Side-chain replacements in a nanobody against COA6

The target is cytochrome c oxidase assembly factor 6 homolog (COA6): MPAPNANSRQLCYEARDKYYECRDKNPDKTEVCEEFRKMFEKSCLPSWVKHFDRKRVYEEYKKKLNTEGYKLTDE

The starting nanobody, numbered sequentially along its chain, is: EVQLQASGGGFVQPGGSLRLSCAASGATGNVIAMGWFRQAPGKEREFVSAIDGSGSNTHYYADSVKGRFTISRDNSKNTVYLQMNSLRAEDTATYYCAWFLIDKYGILRSYWGQGTQVTVSS

Folding the sequences together gives this model.
């Protein structure tokens, strides 16, 4: 399997950033970011998509755990 | 969809021990963390302990339970445990297990067990 080159990585990172920026601006309406999600998944290897999602969510989880004990009202 | 079954609660005297179990079934991929929370009547649910799903498997404890409670897991059984020693009256609560996963959109999702009652009384 060929490794991503510098241009491929740049396209992946740009698509990732657009998706997560959309998510930051629309925290309660993730469906509005669906097209950005598709581009992110198209532009990055699946393992990289998993890596970036995990990194982002883990930081959110850790922040909530450290500041309040994890909130129980998110349902 | 993940389903969680918590068990192991009961009545115990102060100073006693109990071991809680939380078994998960269903699609349990991409786990961030697994943990225990508790809620006493009239109080907000509070954090007790958690294991990160990271490579380090870091263990976290609320200050009120450090040194007395130990969290552990058995990945082959998709089960997390809470060993509770030196129990006190203030540990009386319904104990809920929770699993935290990442969905297909990269969003944190939480799944909760039905709870198991722990009552510490002489």
């Amino acid at each position: 399997m060929p490794a991503p080159n510098a241009n491929s990585r740049q396209l992946c990172y740009e698509a990732r950033d657009k998706y997560y920026e959309c998510r930051d601006k629309n925290p309660d309406k993730t469906e509005v970011c669906e097209e950005f999600r598709k581009m992110f998944e198209k532009s990055c290897l699946p393992s990289w998509v998993k890596h970036f999602d995990r990194k982002r969510v883990y930081e959110e989880y850790k922040k909530k755990l450290n500041t309040e004990g994890y909130k129980l009202t998110d349902e | 969809e993940v389903q969680l079954q918590a068990s192991g609660g009961g009545f115990v005297q102060p100073g006693g021990s109990l071991r809680l179990s939380c078994a998960a079934s269903g699609a349990t991929g991409n786990v961030i963390a697994m943990g225990w929370f508790r809620q006493a009547p009239g109080k907000e649910r509070e954090f007790v302990s958690a294991i990160d799903g990271s490579g380090s498997n870091t263990h976290y404890y609320a200050d009120s339970v450090k040194g007395r409670f130990t969290i552990s897991r058995d990945n082959s059984k998709n089960t997390v445990y809470l060993q509770m020693n030196s129990l006190r009256a203030e540990d009386t609560a319904t104990y809920y297990c929770a699993w935290f996963l990442i969905d297909k959109y990269g969003i944190l999702r939480s799944y909760w067990g039905q709870g198991t009652q722990v009552t510490v009384s002489s």

Every structure and binding outcome here comes from computation rather than experiment.

1. Does N30L, which replaces the binder's CDR1 hydrogen bond partner for target R54, make a better or a worse binder? A worse one, by prediction, so the parent sequence stands. No reliable pose emerges, but leucine's side chain cannot hydrogen bond, which may explain the loss.

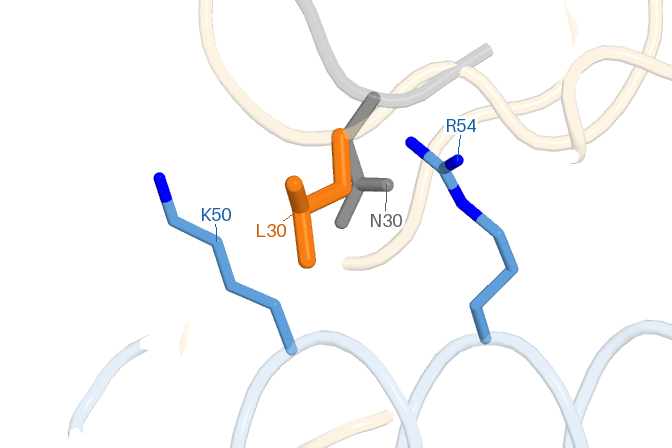
N30L near target K50 and R54, with the old side chain gray, the new one orange and target residues blue. Here and below, any dashes link polar atoms that lie close in one sampled model; only those that persist from model to model count as bonds in the text.

2. Would K104E, where the CDR3 backbone hydrogen bonds to target R37, make binding worse or better? Worse, the model says, and it is dropped. Glutamate might seem to suit a nearby arginine, but the original bond uses the backbone, and the uncertain pose leaves the loss unexplained.

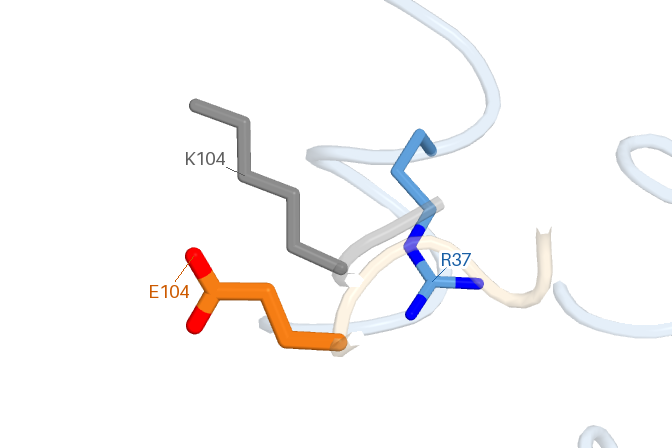
K104E beside target R37, with the variant laid onto the parent's pose.

3. Binder I32 rests against target R54, V57, Y58 and Y61, and the backbone of binder G106 bonds to target R23. After I32V+G106D, does the nanobody bind more or less avidly? Less avidly, the prediction suggests, and neither is kept. With no dependable pose, we can only suppose that valine fills less space or that aspartate strains the loop.

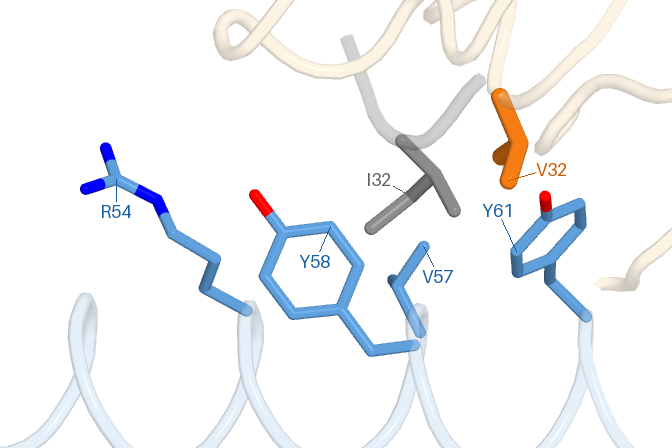
I32V among target R54, V57, Y58 and Y61.

4. Binder D52 packs against and hydrogen bonds to target Y58, while binder I102 lies on target D53, R54 and V57. Is D52F+I102L a better or a worse binder? A predicted worse one, so it is set aside. Its placement is unclear; a lost polar bond or leucine's different branching could be responsible.

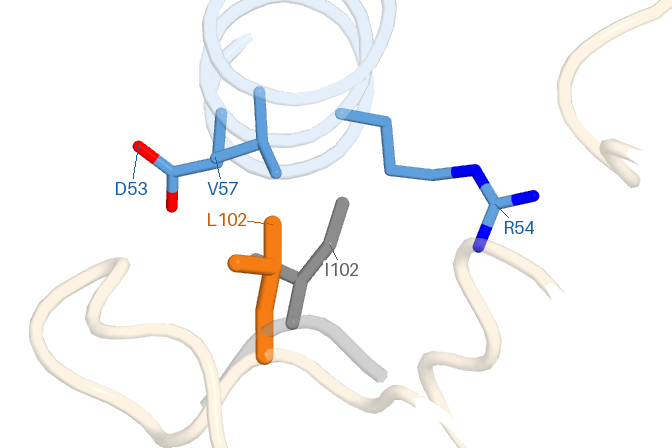
I102L beside target D53, R54 and V57.

5. Suppose we make N30E+G106Q, replacing residues bonded to target R54 and R23 respectively: is binding worse or better? Worse, as computed, and the parent sequence remains. The model settles on no pose. Perhaps the loop needs glycine's flexibility, though G106 is never replaced alone.

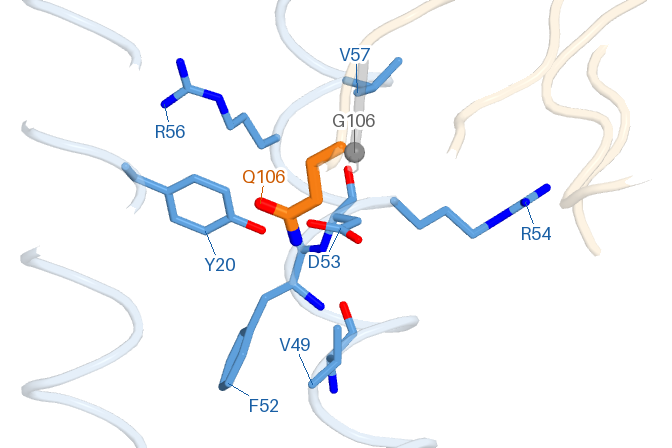
G106Q laid onto the parent's pose, with target residues including Y20, F52, D53 and R56.

6. In CDR3, F100 touches target Y61 and Y70, and I107 touches target R23 and T30. After F100W+I107Y, is binding more or less avid? More avid, by prediction, and this becomes the parent sequence. W100 contacts only target Y61, while Y107 keeps the earlier packing and adds a hydrogen bond to target R23. That bond may help, but this variant alone cannot divide the credit.

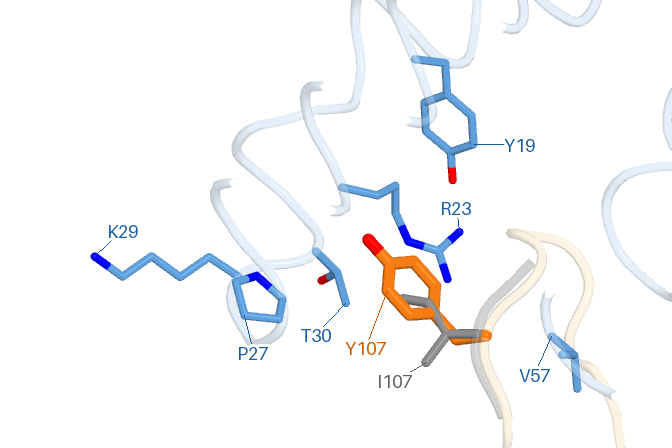
I107Y with target residues including Y19, R23, P27 and T30.

7. Can you judge whether I102R, replacing the isoleucine against target D53, R54 and V57, gives a better or a worse binder? A far worse one in the model, and it is discarded. No trustworthy pose results. Although arginine could pair with target D53, its length and charge probably suit a close fit beside R54 and V57 poorly.

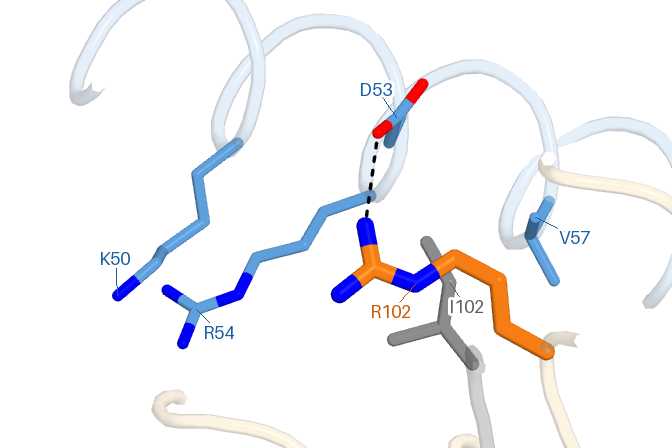
I102R near target K50, D53, R54 and V57.

8. Would W100F, restoring phenylalanine where tryptophan lies against target Y61, make binding worse or better? Neither, as computed, so W100 stays. Phenylalanine touches target Y61 and L72, and either ring seems to serve. Since this variant differs from the start only by I107Y, the tyrosine appears to carry the earlier gain.

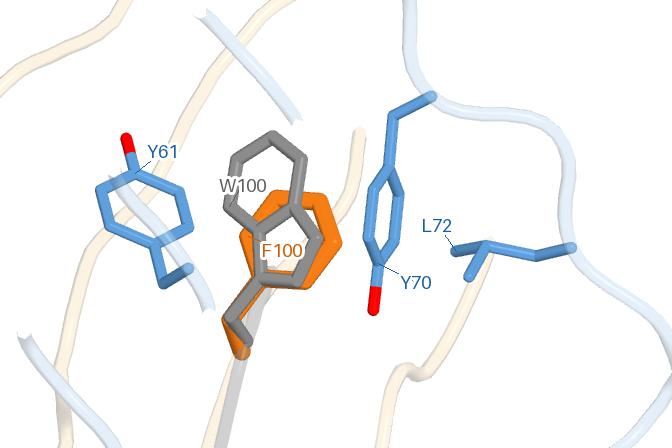
W100F with target Y61, Y70 and L72.

9. Binder L108 nestles against V57, E60, Y61 and K64 on a target helix. After L108R, does the nanobody bind more or less avidly? Far less avidly, the model suggests, so leucine stays. The variant has no convincing placement, plausibly because a charge now sits where leucine covers nonpolar parts of those side chains.

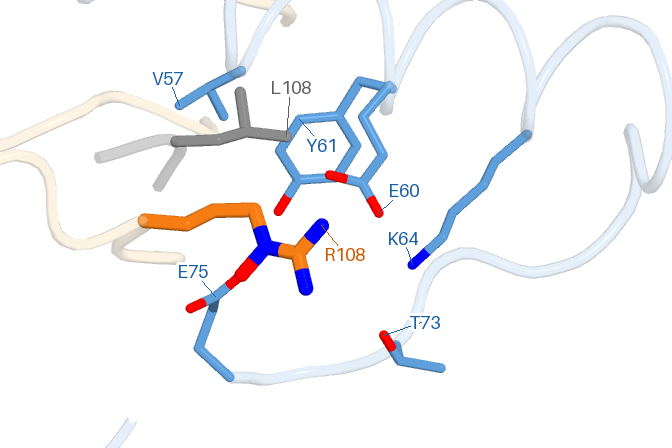
L108R with target residues including V57, E60, Y61 and K64.

10. Binder I32 contacts target V57, Y58 and Y61, and binder W100 also meets that Y61. Does I32D+W100L make a better or a worse binder? A far worse one, by prediction, and both are dropped. The pose is unresolved; burying a carboxylate is a likely cost, and losing the aromatic ring may add to it.

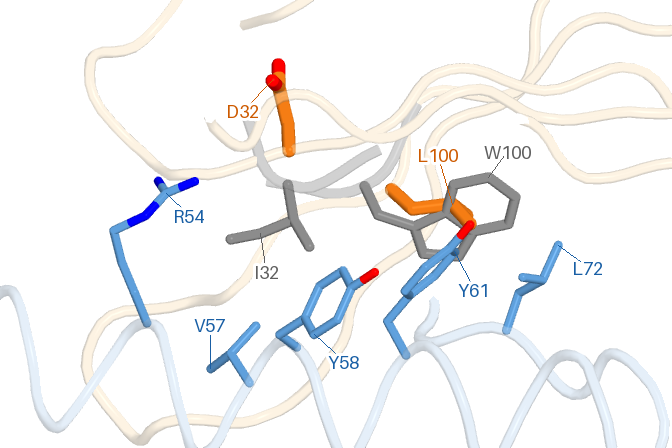
I32D+W100L laid onto the parent's pose, with target R54, V57, Y58, Y61 and L72.

11. Binder N30 now only grazes target K50 and R54, while binder I102 sits on target D53, R54 and V57. Would N30R+I102L make binding worse or better? Far worse, as modelled, so neither is retained. Without a firm pose, the suspects are repulsion between arginine and the target's basic residues, and a poor fit for leucine.

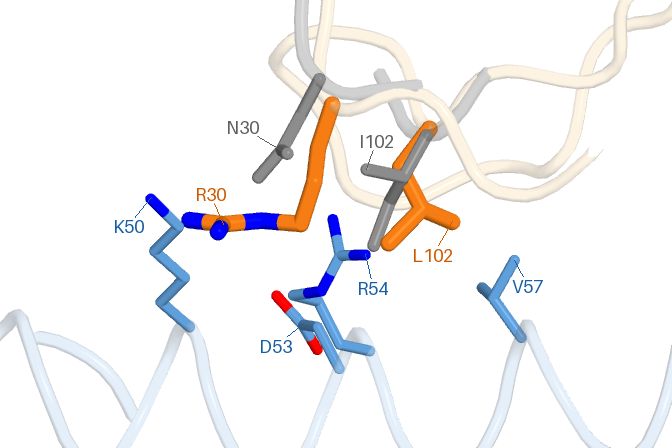
N30R+I102L laid onto the parent's pose, with target K50, D53, R54 and V57.

12. In CDR3, Y105 bonds through its backbone to target Y19 and R37, and S110 has no consistent contact. After Y105L+S110T, is binding more or less avid? More avid, the prediction indicates, giving a new parent sequence. L105 keeps both bonds, adds a backbone bond to target R23 and packs against R37. T110 makes no lasting contact, and binder W112 loses target L72. Leucine may seat the loop better, although neither replacement is tested alone.

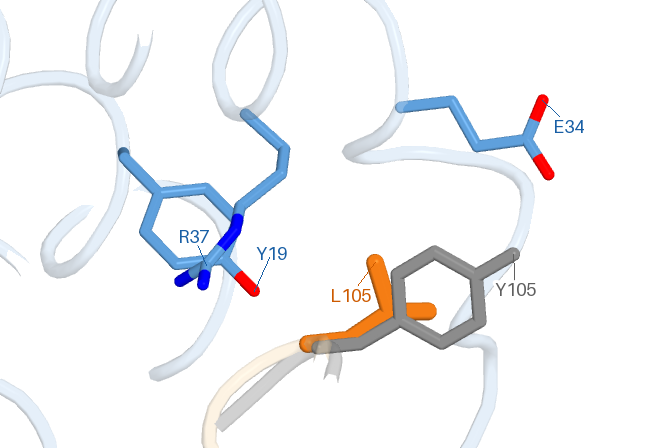
Y105L beside target Y19, E34 and R37.

13. Does V31T, where the CDR1 backbone bonds to target R54, yield a better or a worse binder? Neither; predicted binding stays comparable, and V31 remains. Threonine only brushes target R54, while the backbone of binder T110 gains a bond to target D74, possibly offsetting the loss.

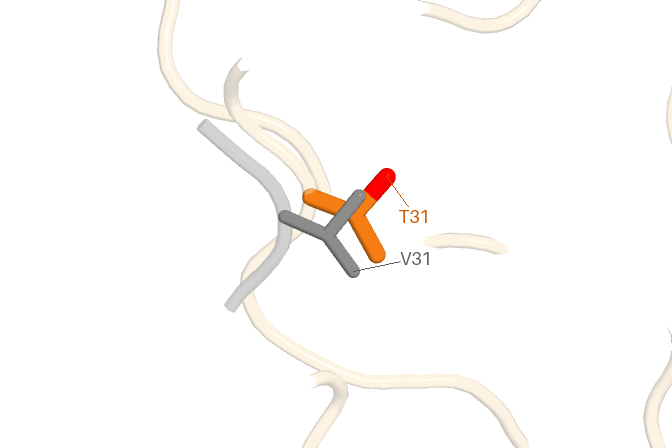
V31T, with no target residue close enough to be drawn.

14. Binder Y107 now simply packs against target R23 and T30, and binder L108 against target V57, E60, Y61 and K64. Would Y107F+L108H make binding worse or better? Far worse, the model says, and the parent sequence stands. No clear pose appears. Polar histidine may disrupt leucine's packing, echoing L108R, but the missing tyrosine hydroxyl could also matter.

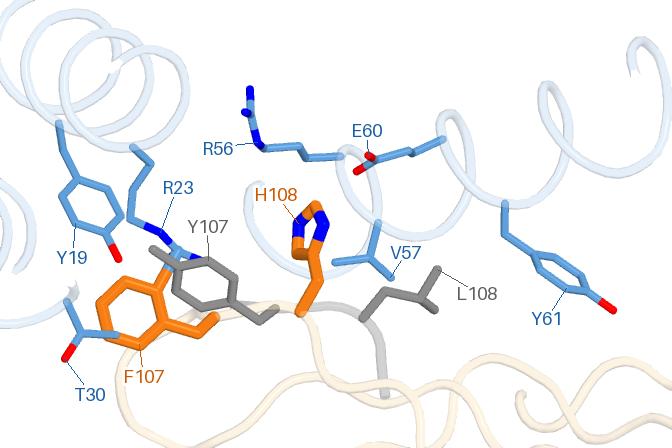
Y107F+L108H with target residues including R23, T30, V57, E60 and Y61.

15. After L108D alone, replacing that same leucine against the target helix, does the nanobody bind more or less avidly? Far less avidly, by prediction, and leucine again stays. The pose is unreliable. Since both charges fare badly, this spot seems to want hydrophobic bulk more than a partner for target E60 or K64.

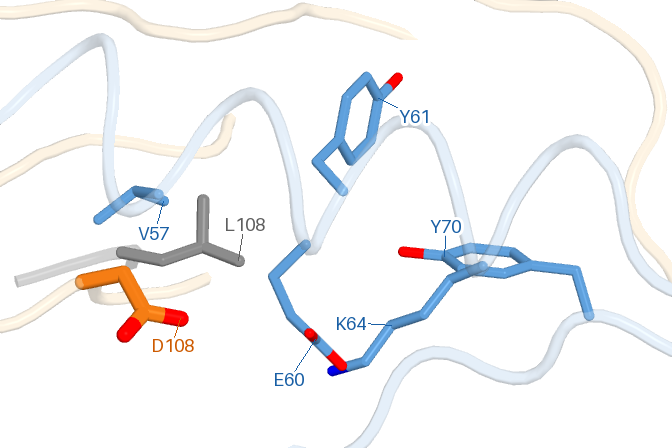
L108D with target V57, E60, Y61, K64 and Y70.

16. Binder N30 lightly touches target K50 and R54, and S54 in CDR2 hydrogen bonds to target R54. Is N30F+S54Y a better or a worse binder? A computed worse one, and it is not kept. Both rings pack against target R54, with the tyrosine also reaching K55 and Y58. Binder D52 gains a bond to target Y61, and binder I102 replaces I32 in touching target R54. However, the serine's bond disappears, as do backbone bonds from binder V31 and K104 to target R54 and R37. The added packing apparently cannot repay those losses.

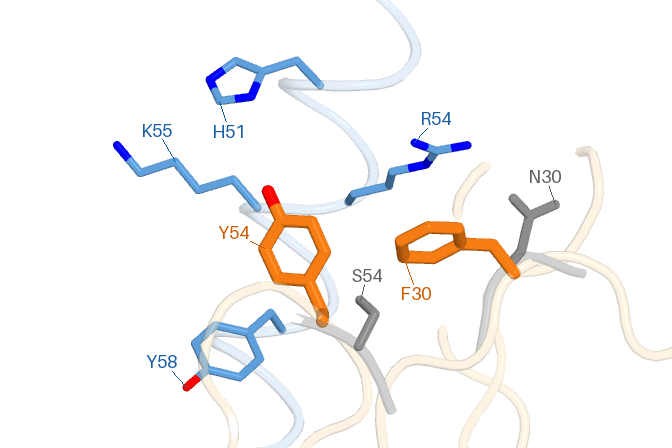
N30F+S54Y near target H51, R54, K55 and Y58, with the old binder laid onto the new pose.

17. Binder I32 touches target R54, V57, Y58 and Y61, while binder L105 packs against target R37 and makes backbone bonds to Y19, R23 and R37. Would I32L+L105M make binding worse or better? Neither, as modelled, so the parent sequence is unchanged. L32 loses target R54, while M105 keeps leucine's contacts and adds target E34. Binder D52, I102 and W112 gain contacts with target Y61, R54 and L72 respectively. Similar hydrophobic side chains seem tolerated, at least together.

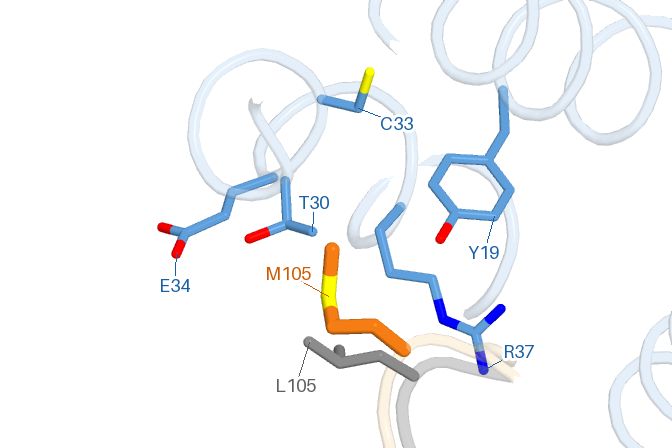
L105M with target Y19, T30, C33, E34 and R37.

18. After I102V, which shortens a residue now resting on target D53 and V57, is binding more or less avid? More avid, the model suggests, and valine is carried forward. It keeps both contacts, while binder N30 regains its bond to target R54 and binder L108 loses target Y61. The smaller side chain, still branched near the backbone, may let CDR1 settle closer.

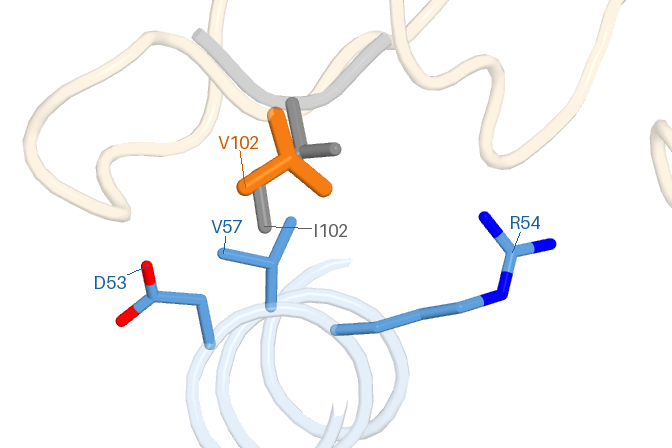
I102V beside target D53, R54 and V57.

The best design carries F100W+I102V+Y105L+I107Y+S110T. It is predicted to bind far better than the start, with moderate confidence in its modelled interface.

Its sequence is: EVQLQASGGGFVQPGGSLRLSCAASGATGNVIAMGWFRQAPGKEREFVSAIDGSGSNTHYYADSVKGRFTISRDNSKNTVYLQMNSLRAEDTATYYCAWWLVDKLGYLRTYWGQGTQVTVSS

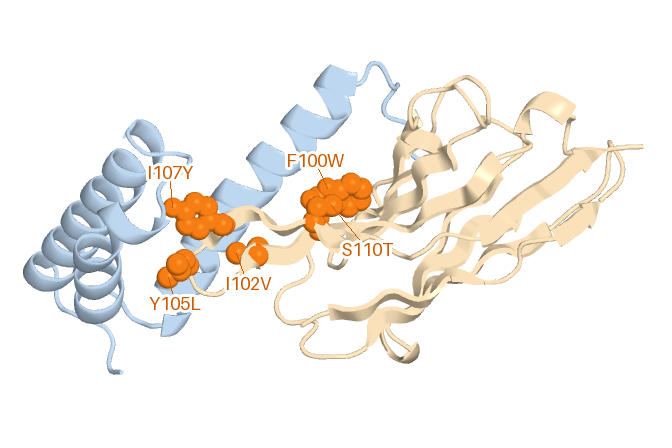
The final complex, with the target pale blue, the binder pale orange and side chains that differ from the start as orange spheres.

What, then, does this target want? Along its helix from D53 to L65, the predictions favor hydrophobic binder residues: isoleucine or perhaps leucine at 32, an aromatic ring at 100, compact valine at 102 and leucine at 108. Around target Y19, R23 and R37, they favor backbone hydrogen bonds from binder residues 104 to 106, with lysine at 104, leucine or perhaps methionine at 105 and probably glycine at 106, followed by tyrosine at 107. They also favor keeping binder N30, D52 and S54 as small polar partners for target R54 and Y58, though the evidence for the latter two comes from paired replacements.

The predictions argue most strongly against arginine at binder position 102 and either charge at 108, and probably against aspartate at 32. In these models, an opposite charge nearby on the target is a poor reason to give up hydrophobic packing.